Biochemist: The target is the molybdopterin synthase sulfur carrier subunit from the FCB group: MEKTITVTVRCFSLVSDALGKSAFELDLPHGATAKLVLEKVRERMPAELNALPIRIAVNQEYILGDAELQHQDEVALIPPVSGG

The starting antibody Fv, numbered sequentially along each chain, is: VH: EVQLVESGGGVVQPGRSLRLSCAASGFTFSSNAMHWVRQAPGRGLEWVAVIEQRGRSTHYVDSVKGRFTISRDNSKNTLYLQMNSLRAEDTAVYFCASEPSPTQWYLAYWGQGTLVTVSS VL: DIQMTQSPSSLSASVGDRVTITCRASQSIYNMLNWYQQKPGKAPNLLIFAASNLQSGVPSRFSGSGSGTEFTLTISSLQPEDFAAYYCLQAYDLPWTFGQGTRLEIK

The predicted pose of the binder on its target:
């Protein structure tokens, strides 16, 4: 049983702008959840974006609560996109 | 033309069950998160439940948790609401509604509603 | 849960009037507020999403503004077909919650 997992975090729109990255890898303890990923990303974001709502997708499926992650999962952090 | 058509409403006694269906056409059903919203007679709108595009994740208003189950069958373009242990306060018109954009969070298309009456 | 307080609960107005309806959120919801119109016996119809974006096919006399906790829907010149119920909806966090509604009646 692995003691850590690695996931790919994909960032969009205001999240990618704030972090200066569209993607990065993140090492997590076994049993880590999608909410933990969001928590770690918010720690890197400016305080003025604390109220930004962000939806999480795991392997291109939205989650409406939380989900335990597996090694090599892709976690997308999707803020709302302003209308054109 | 986008259409959402609810069915399965009726008059039932408290403690009984009903299953509502919502038949969808005119859009890519599997690309939409789907919601149930209800409206008691003469009252305002109350959001009830959501199911994401593939049916793997759901969320409910507290008053129906443990009693209602939202589900979908993407091969039939149909949304369901299983309502168990019905109470008088569940009396309402039940609307299904679609959320078409993962990045613009609103209910764009609505059905006409189906009436559920829970009374002795 | 986020509470949405809508005011007024009802309003009488004449054709041609400017009408303003407000919603207040119990916490910041960013711009994640939508406005719906509902005519008697009908399903709600989307007017405004993300506080200020007019839905396709909605007349330009409708407009929305606000962010954070305070939002307004404005009808610049009321028409006979605008007499209806109006609801705000916060789409910031689950469960989504509606305001209690505003009934707009002919004076």
């Amino acid at each position: 049983m692995e003691k850590t997992i690695t996931v790919t975090v994909r960032c969009f729109s205001l999240v990618s702008d704030a972090l200066g990255k569209s993607a990065f890898e993140l090492d997590l303890p076994h049993g880590a959840t999608a909410k933990l990923v969001l928590e770690k990303v918010r720690e890197r974001m400016p305080a003025e974006l604390n109220a930004l709502p962000i939806r999480i997708a795991v392997n291109q499926e939205y989650i409406l609560g939380d989900a335990e992650l597996q090694h090599q999962d892709e976690v997308a952090l999707i803020p709302p996109v302003s209308g054109g | 033309e986008v259409q959402l058509v609810e069915s399965g409403g009726g008059v039932v006694q408290p403690g009984r069950s009903l299953r509502l269906s919502c038949a969808a056409s005119g859009f890519t059903f599997s690309s939409n998160a789907m919601h149930w919203v209800r409206q008691a007679p003469g009252r305002g709108l109350e959001w009830v439940a959501v199911i994401e595009q593939r049916g793997r994740s759901t969320h409910y208003v507290d008053s129906v948790k443990g009693r209602f189950t939202i589900s979908r069958d993407n091969s039939k373009n149909t949304l369901y609401l299983q309502m168990n242990s019905l109470r008088a306060e569940d009396t309402a018109v039940y609307f299904c509604a679609s959320e078409p954009s993962p990045t613009q969070w609103y209910l764009a298309y609505w059905g006409q509603g189906t009436l559920v009456t829970v009374s002795s | 849960d986020i509470q949405m307080t809508q005011s007024p609960s009802s309003l009488s107005a004449s054709v041609g009037d400017r009408v303003t309806i407000t919603c207040r959120a119990s916490q910041s919801i960013y711009n994640m507020l939508n406005w719906y119109q509902q005519k008697p016996g009908k399903a709600p119809n989307l007017l405004i999403f993300a506080a200020s974006n007019l839905q396709s096919g909605v007349p330009s006399r409708f407009s929305g503004s606000g962010s954070g906790t305070e939002f307004t829907l404005t009808i610049s010149s009321l028409q006979p077909e605008d007499f209806a119920a109006y609801y705000c909806l916060q789409a910031y966090d689950l469960p989504w919650t509606f305001g209690q509604g505003t009934r707009l009646e002919i004076k």

Structural biologist: Every structure and effect on binding here is a computed estimate, not a measurement.

Biochemist: Would heavy p.Ile51Arg with heavy p.Pro102Gly tighten or loosen the grip on the target?

Structural biologist: Ile51 in CDR-H2 grazes target Leu64, and Pro102 in CDR-H3 rests against target Tyr62. The pair is predicted to loosen it greatly, so the starting design remains our reference, the best so far. No reliable pose emerges. Glycine may slacken the loop, or arginine may disrupt local packing, but the effects cannot be separated.

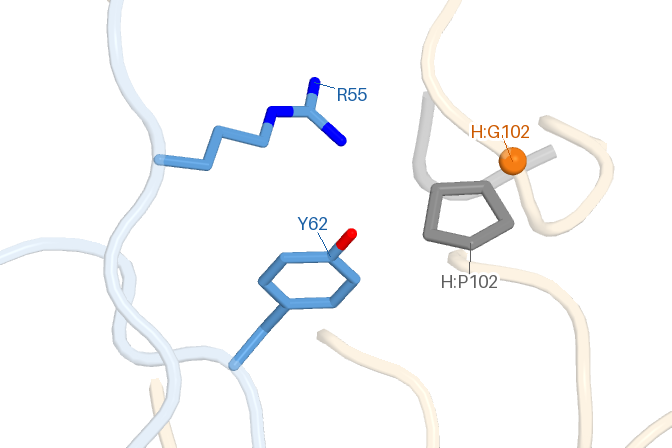
Heavy p.Pro102Gly is overlaid on the reference pose near target Arg55 and Tyr62, with the old side chain gray, the new orange and target residues blue. These views use one predicted model apiece and draw its polar contacts as dashes; the text counts only contacts that most of the models share.

Biochemist: How does heavy p.Val50Tyr affect the bound state?

Structural biologist: Val50 in CDR-H2 lies against target Leu64. The modelled bound state is strongly destabilised, so valine stays. The variant has no trustworthy pose; tyrosine is probably too bulky for this space.

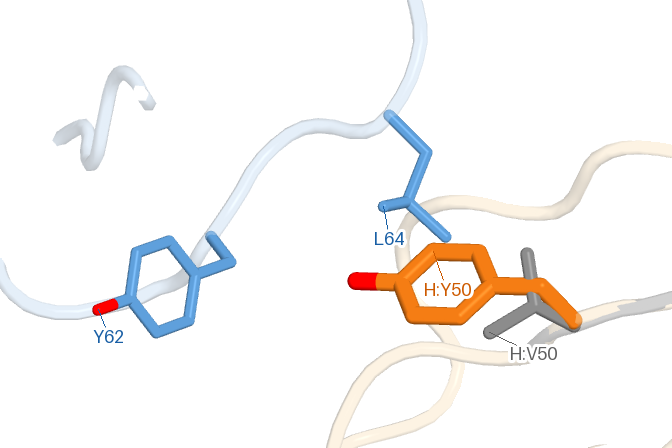
Heavy p.Val50Tyr is overlaid on the reference pose near target Tyr62 and Leu64.

Biochemist: Do heavy p.Ala33Phe and heavy p.Tyr106Ala together improve binding?

Structural biologist: Neither Ala33 in CDR-H1 nor Tyr106 in CDR-H3 touches the target consistently. Predicted binding goes up sharply, and this variant becomes the reference. Phe33 meets target Arg55, Tyr62 and Leu64, heavy Gln53 now reaches target Tyr62, and Ala106 makes no steady contact. The ring plausibly fills a gap, though either replacement could contribute.

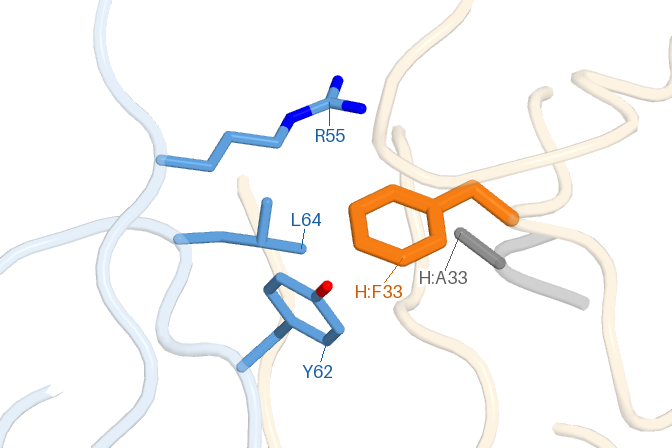
Heavy p.Ala33Phe is shown with target Arg55, Tyr62 and Leu64.

Biochemist: Following light p.Asn31Lys, how does the binder compare with the reference?

Structural biologist: Asn31 in CDR-L1 has no persistent target contact. The variant is predicted to bind better and becomes the reference. Lysine has none either, so contacts do not explain the gain.

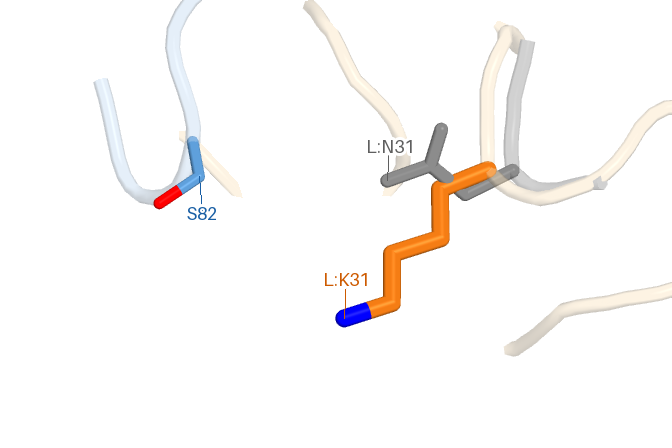
Light p.Asn31Lys is shown with target Ser82.

Biochemist: Is binding enhanced by heavy p.Phe33Leu with heavy p.Gln104Arg?

Structural biologist: Phe33 touches target Arg55, Tyr62 and Leu64, while Gln104 in CDR-H3 has no regular partner on the target. Predicted binding is greatly diminished, and neither replacement is kept. Leu33 only brushes target Leu64, and Arg104 finds no steady contact. Lost ring packing probably matters, but arginine may share the cost.

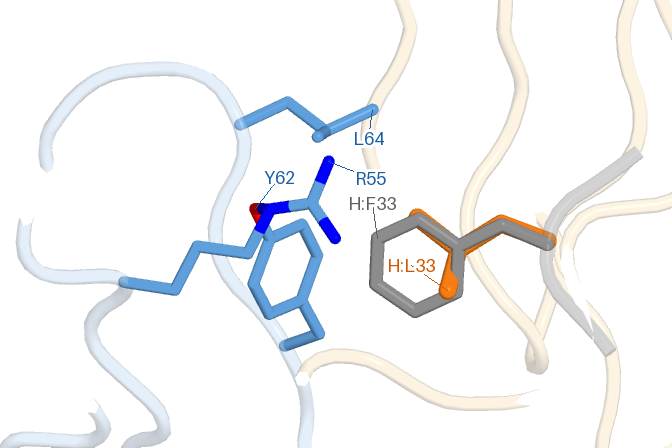
Heavy p.Phe33Leu is shown with target Arg55, Tyr62 and Leu64.

Biochemist: Would light p.Leu94Ile tighten or loosen the grip?

Structural biologist: Leu94 in CDR-L3 sits against target Leu64. The grip is expected to loosen, so leucine stays. Isoleucine touches the same residue, leaving no obvious cause, though branching nearer the backbone may fit less well.

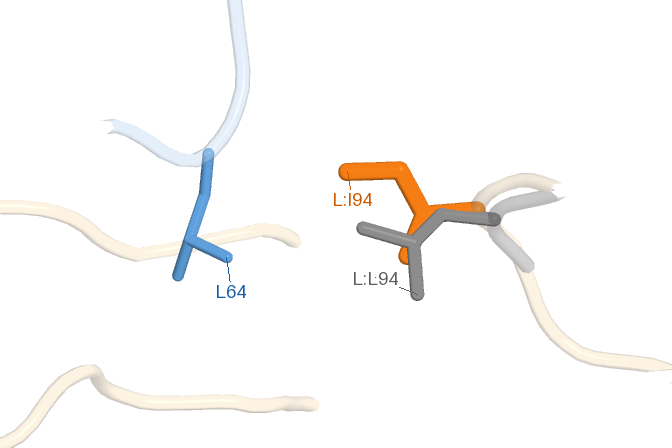
Light p.Leu94Ile is shown with target Leu64.

Biochemist: What do heavy p.Glu99Gln and light p.Asn53Val together do to the bound state?

Structural biologist: Glu99 in CDR-H3 forms a salt bridge with target Arg55, and Asn53 in CDR-L2 skims target Gly83 and Gly84. The computed bound state is strongly destabilised, so both replacements are dropped. There is no dependable pose to inspect. Neutral glutamine cannot preserve the charge pair, which is a plausible cause, although valine may also hurt.

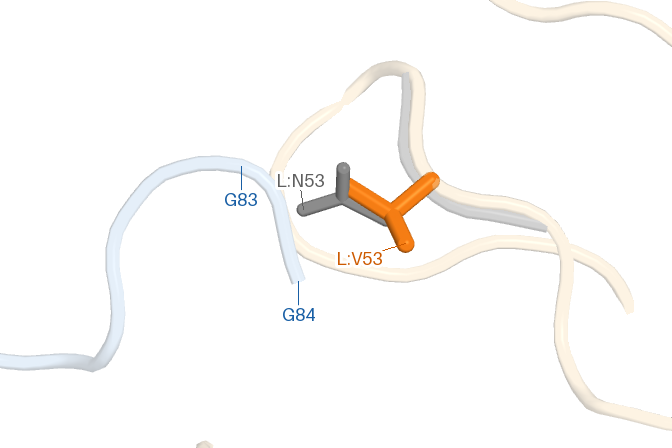
Light p.Asn53Val is overlaid on the reference pose near target Gly83 and Gly84.

Biochemist: Does light p.Asn53His make it bind better?

Structural biologist: Asn53 has only that glancing contact with target Gly83 and Gly84. Predicted binding stays about the same, and the reference stands. Histidine grazes target Ser82 instead. This tolerance points toward heavy Glu99 as the source of the previous loss, but valine is not tested alone.

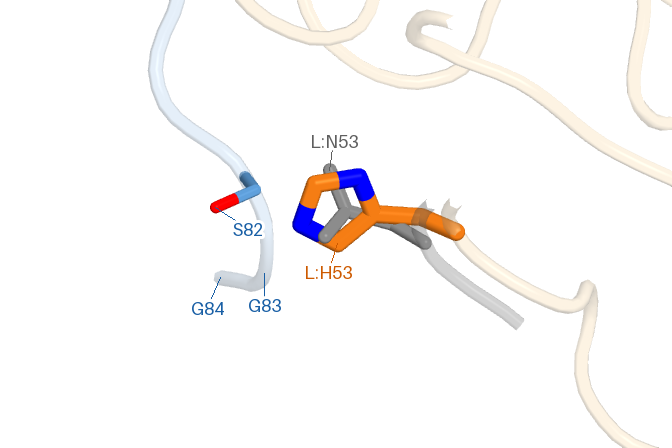
Light p.Asn53His is shown with target Ser82, Gly83 and Gly84.

Biochemist: How does heavy p.Phe33Val compare with the reference?

Structural biologist: The Phe33 ring spans target Arg55, Tyr62 and Leu64. The variant is predicted to bind far worse and is set aside. Valine makes no lasting target contact, and heavy Ser57 loses its packing against target Ile63. Valine is hydrophobic but apparently too short to reach.

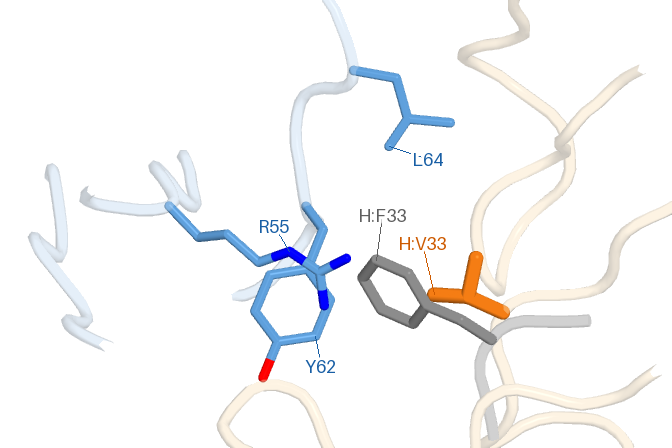
Heavy p.Phe33Val is shown with target Arg55, Tyr62 and Leu64.

Biochemist: Is binding enhanced by light p.Met32Leu?

Structural biologist: Met32 in CDR-L1 nestles against target Pro53 and Pro80. Modelled binding is greatly diminished, so methionine stays. Leucine touches both prolines too, so the contacts do not account for the loss. Perhaps the flexible, unbranched methionine follows their rings more closely.

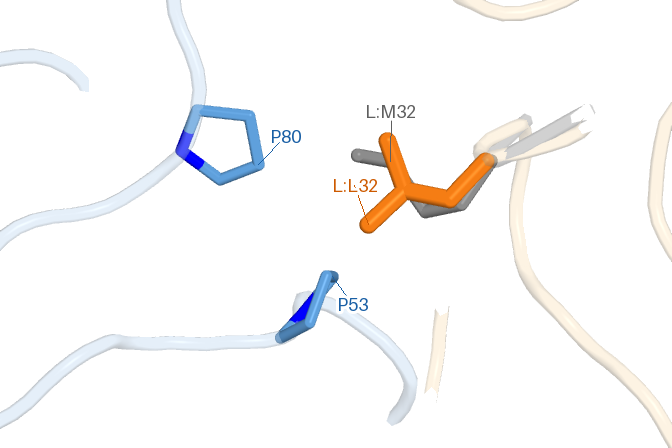
Light p.Met32Leu is shown with target Pro53 and Pro80.

Biochemist: Would heavy p.Arg56Lys tighten or loosen the grip?

Structural biologist: Arg56 in CDR-H2 lies against target Glu61 and forms a salt bridge with it. The prediction is that it likely does neither, and arginine is retained. Lysine scarcely reaches that glutamate, suggesting this bridge is dispensable, perhaps because heavy Arg54 also pairs with it.

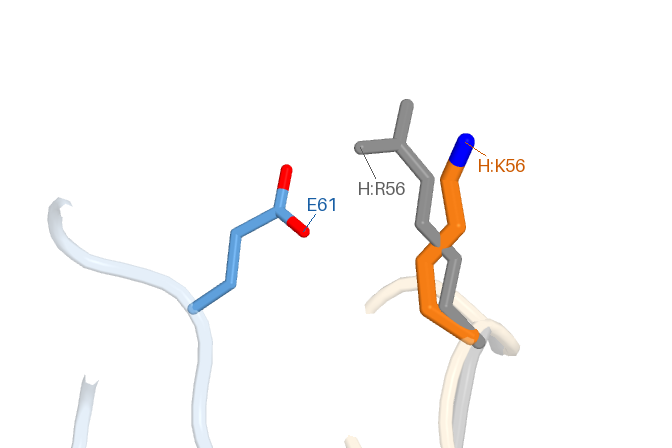
Heavy p.Arg56Lys is shown with target Glu61.

Biochemist: How does heavy p.Phe33Leu on its own affect the bound state?

Structural biologist: Phe33 again starts against target Arg55, Tyr62 and Leu64. The predicted bound state is destabilised, so phenylalanine stays. Leucine only skims target Arg55 and Leu64, presumably lacking the ring's broad face. The loss is smaller than when heavy p.Gln104Arg accompanies it, suggesting that arginine adds a penalty in that pair.

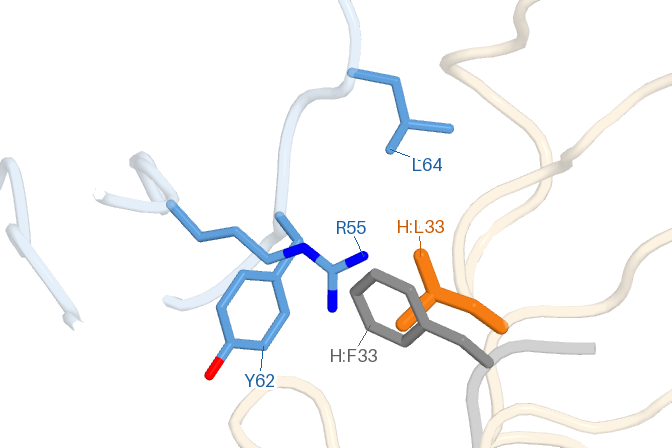
Heavy p.Phe33Leu is shown with target Arg55, Tyr62 and Leu64.

Biochemist: Does heavy p.Phe33Thr with heavy p.Ser57Met improve binding?

Structural biologist: Phe33 has those same partners. Ser57 in CDR-H2 touches target Ile63 and Leu64 and hydrogen-bonds to the latter's backbone. Predicted binding is much worse, and neither replacement is kept. Thr33 has no steady target contact, Met57 keeps the packing without the hydrogen bond, and light Leu94 loses contact with target Leu64. Both the missing ring and the missing bond could contribute.

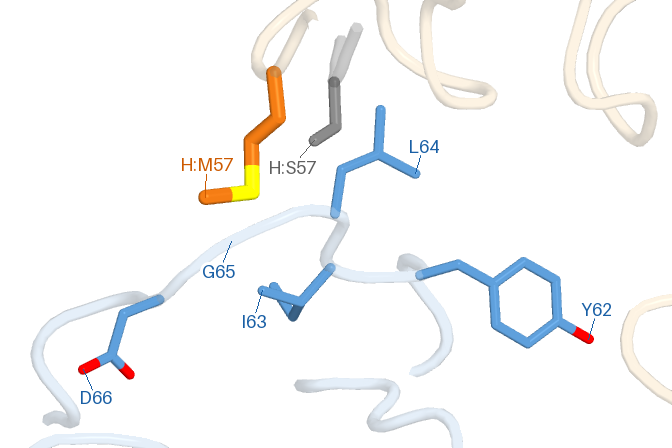
Heavy p.Ser57Met is shown with target Tyr62, Ile63, Leu64, Gly65 and Asp66.

Biochemist: Following light p.Tyr30Ser, how does binding compare with the reference?

Structural biologist: Tyr30 in CDR-L1 covers target Ala51, Leu52 and Pro53. The variant is expected to bind far worse, so tyrosine stays. Its pose is uncertain, but small, polar serine probably cannot cover this nonpolar stretch.

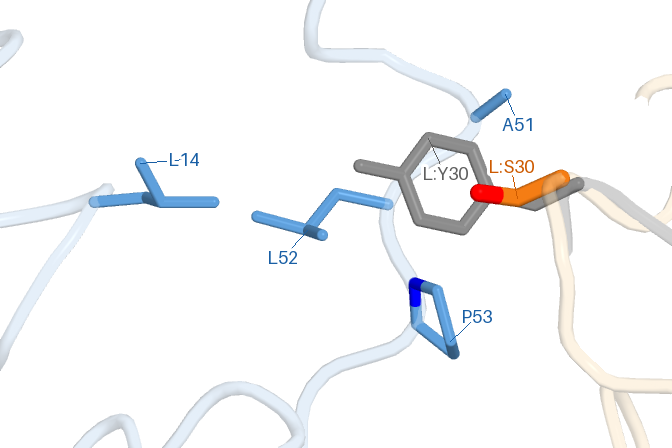
Light p.Tyr30Ser is shown with target Leu14, Ala51, Leu52 and Pro53.

Biochemist: Is binding enhanced by heavy p.Glu52Thr?

Structural biologist: Glu52 in CDR-H2 presses against target Tyr62 and Leu64. Predicted binding is enhanced, making this the reference. Threonine keeps both contacts, although heavy Phe33 loses target Leu64 and heavy Trp105 loses target Ile54. The contacts alone do not explain the gain; a small neutral residue may be less costly to bury here than a carboxylate.

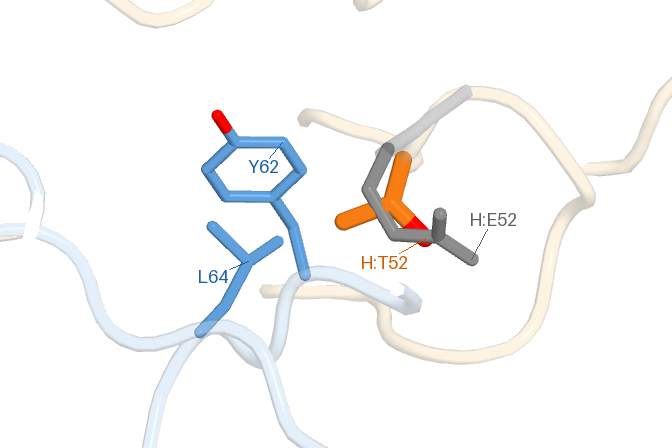
Heavy p.Glu52Thr is shown with target Tyr62 and Leu64.

Biochemist: What is the impact of heavy p.Phe33Asp on the bound state?

Structural biologist: Phe33 now rests on target Arg55 and Tyr62. The modelled bound state is strongly destabilised, and the reference stands. Asp33 forms a salt bridge with target Arg55, heavy Gln53 gains a hydrogen bond to the backbone of target Gln60, and light Phe49 meets target Val81. However, heavy Arg54 loses its bridge to target Glu61, and heavy Pro102 its backbone hydrogen bond to target Arg55. The new interactions apparently cannot repay those losses and the missing ring.

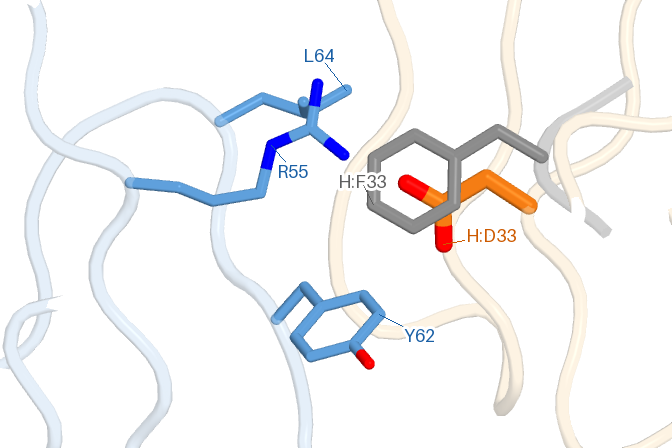
Heavy p.Phe33Asp is shown with target Arg55, Tyr62 and Leu64.

Biochemist: Which design is best overall?

Structural biologist: The one carrying heavy p.Ala33Phe, p.Glu52Thr and p.Tyr106Ala with light p.Asn31Lys, which is predicted to bind far better than the start: VH: EVQLVESGGGVVQPGRSLRLSCAASGFTFSSNFMHWVRQAPGRGLEWVAVITQRGRSTHYVDSVKGRFTISRDNSKNTLYLQMNSLRAEDTAVYFCASEPSPTQWALAYWGQGTLVTVSS VL: DIQMTQSPSSLSASVGDRVTITCRASQSIYKMLNWYQQKPGKAPNLLIFAASNLQSGVPSRFSGSGSGTEFTLTISSLQPEDFAAYYCLQAYDLPWTFGQGTRLEIK

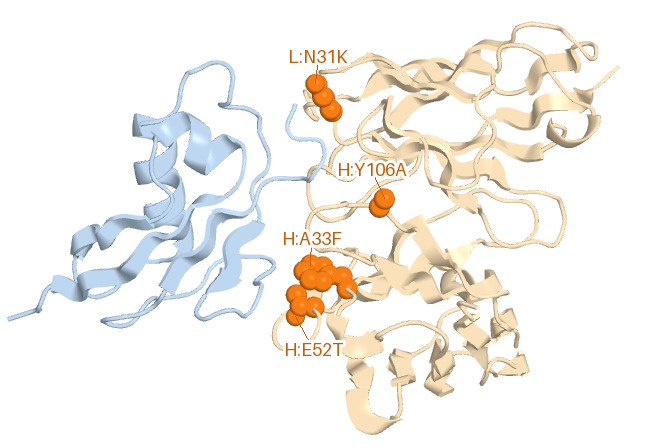
The final complex shows the target in pale blue and the binder in pale orange, with side chains that differ from the start as orange spheres.

Biochemist: What does this target want from a binder?

Structural biologist: The predictions favour aromatic packing on its exposed side chains. Heavy Phe33 lies against target Arg55 and Tyr62, light Tyr30 covers target Ala51 to Pro53, and flexible light Met32 fits against target Pro53 and Pro80. Around target Leu64, they favour modestly sized, uncharged residues: heavy Val50, Thr52 and Ser57, and light Leu94.

The modelled polar anchors include heavy Glu99 paired with target Arg55, heavy Arg54 with target Glu61, and heavy Ser57 bonded to the backbone of target Leu64, though no variant isolates them. Heavy Trp105 adds packing, and heavy Thr103 and light Tyr92 bond to the target backbone, but these are never varied. Light Lys31 is favoured without a clear contact, while heavy position 56 tolerates lysine and light position 53 histidine.

The predictions argue against trading either tested interface ring for something smaller, even for a new salt bridge, and against crowding heavy position 50. They also urge caution with conservative-looking replacements at light positions 32 and 94, where keeping the same partners does not preserve predicted binding.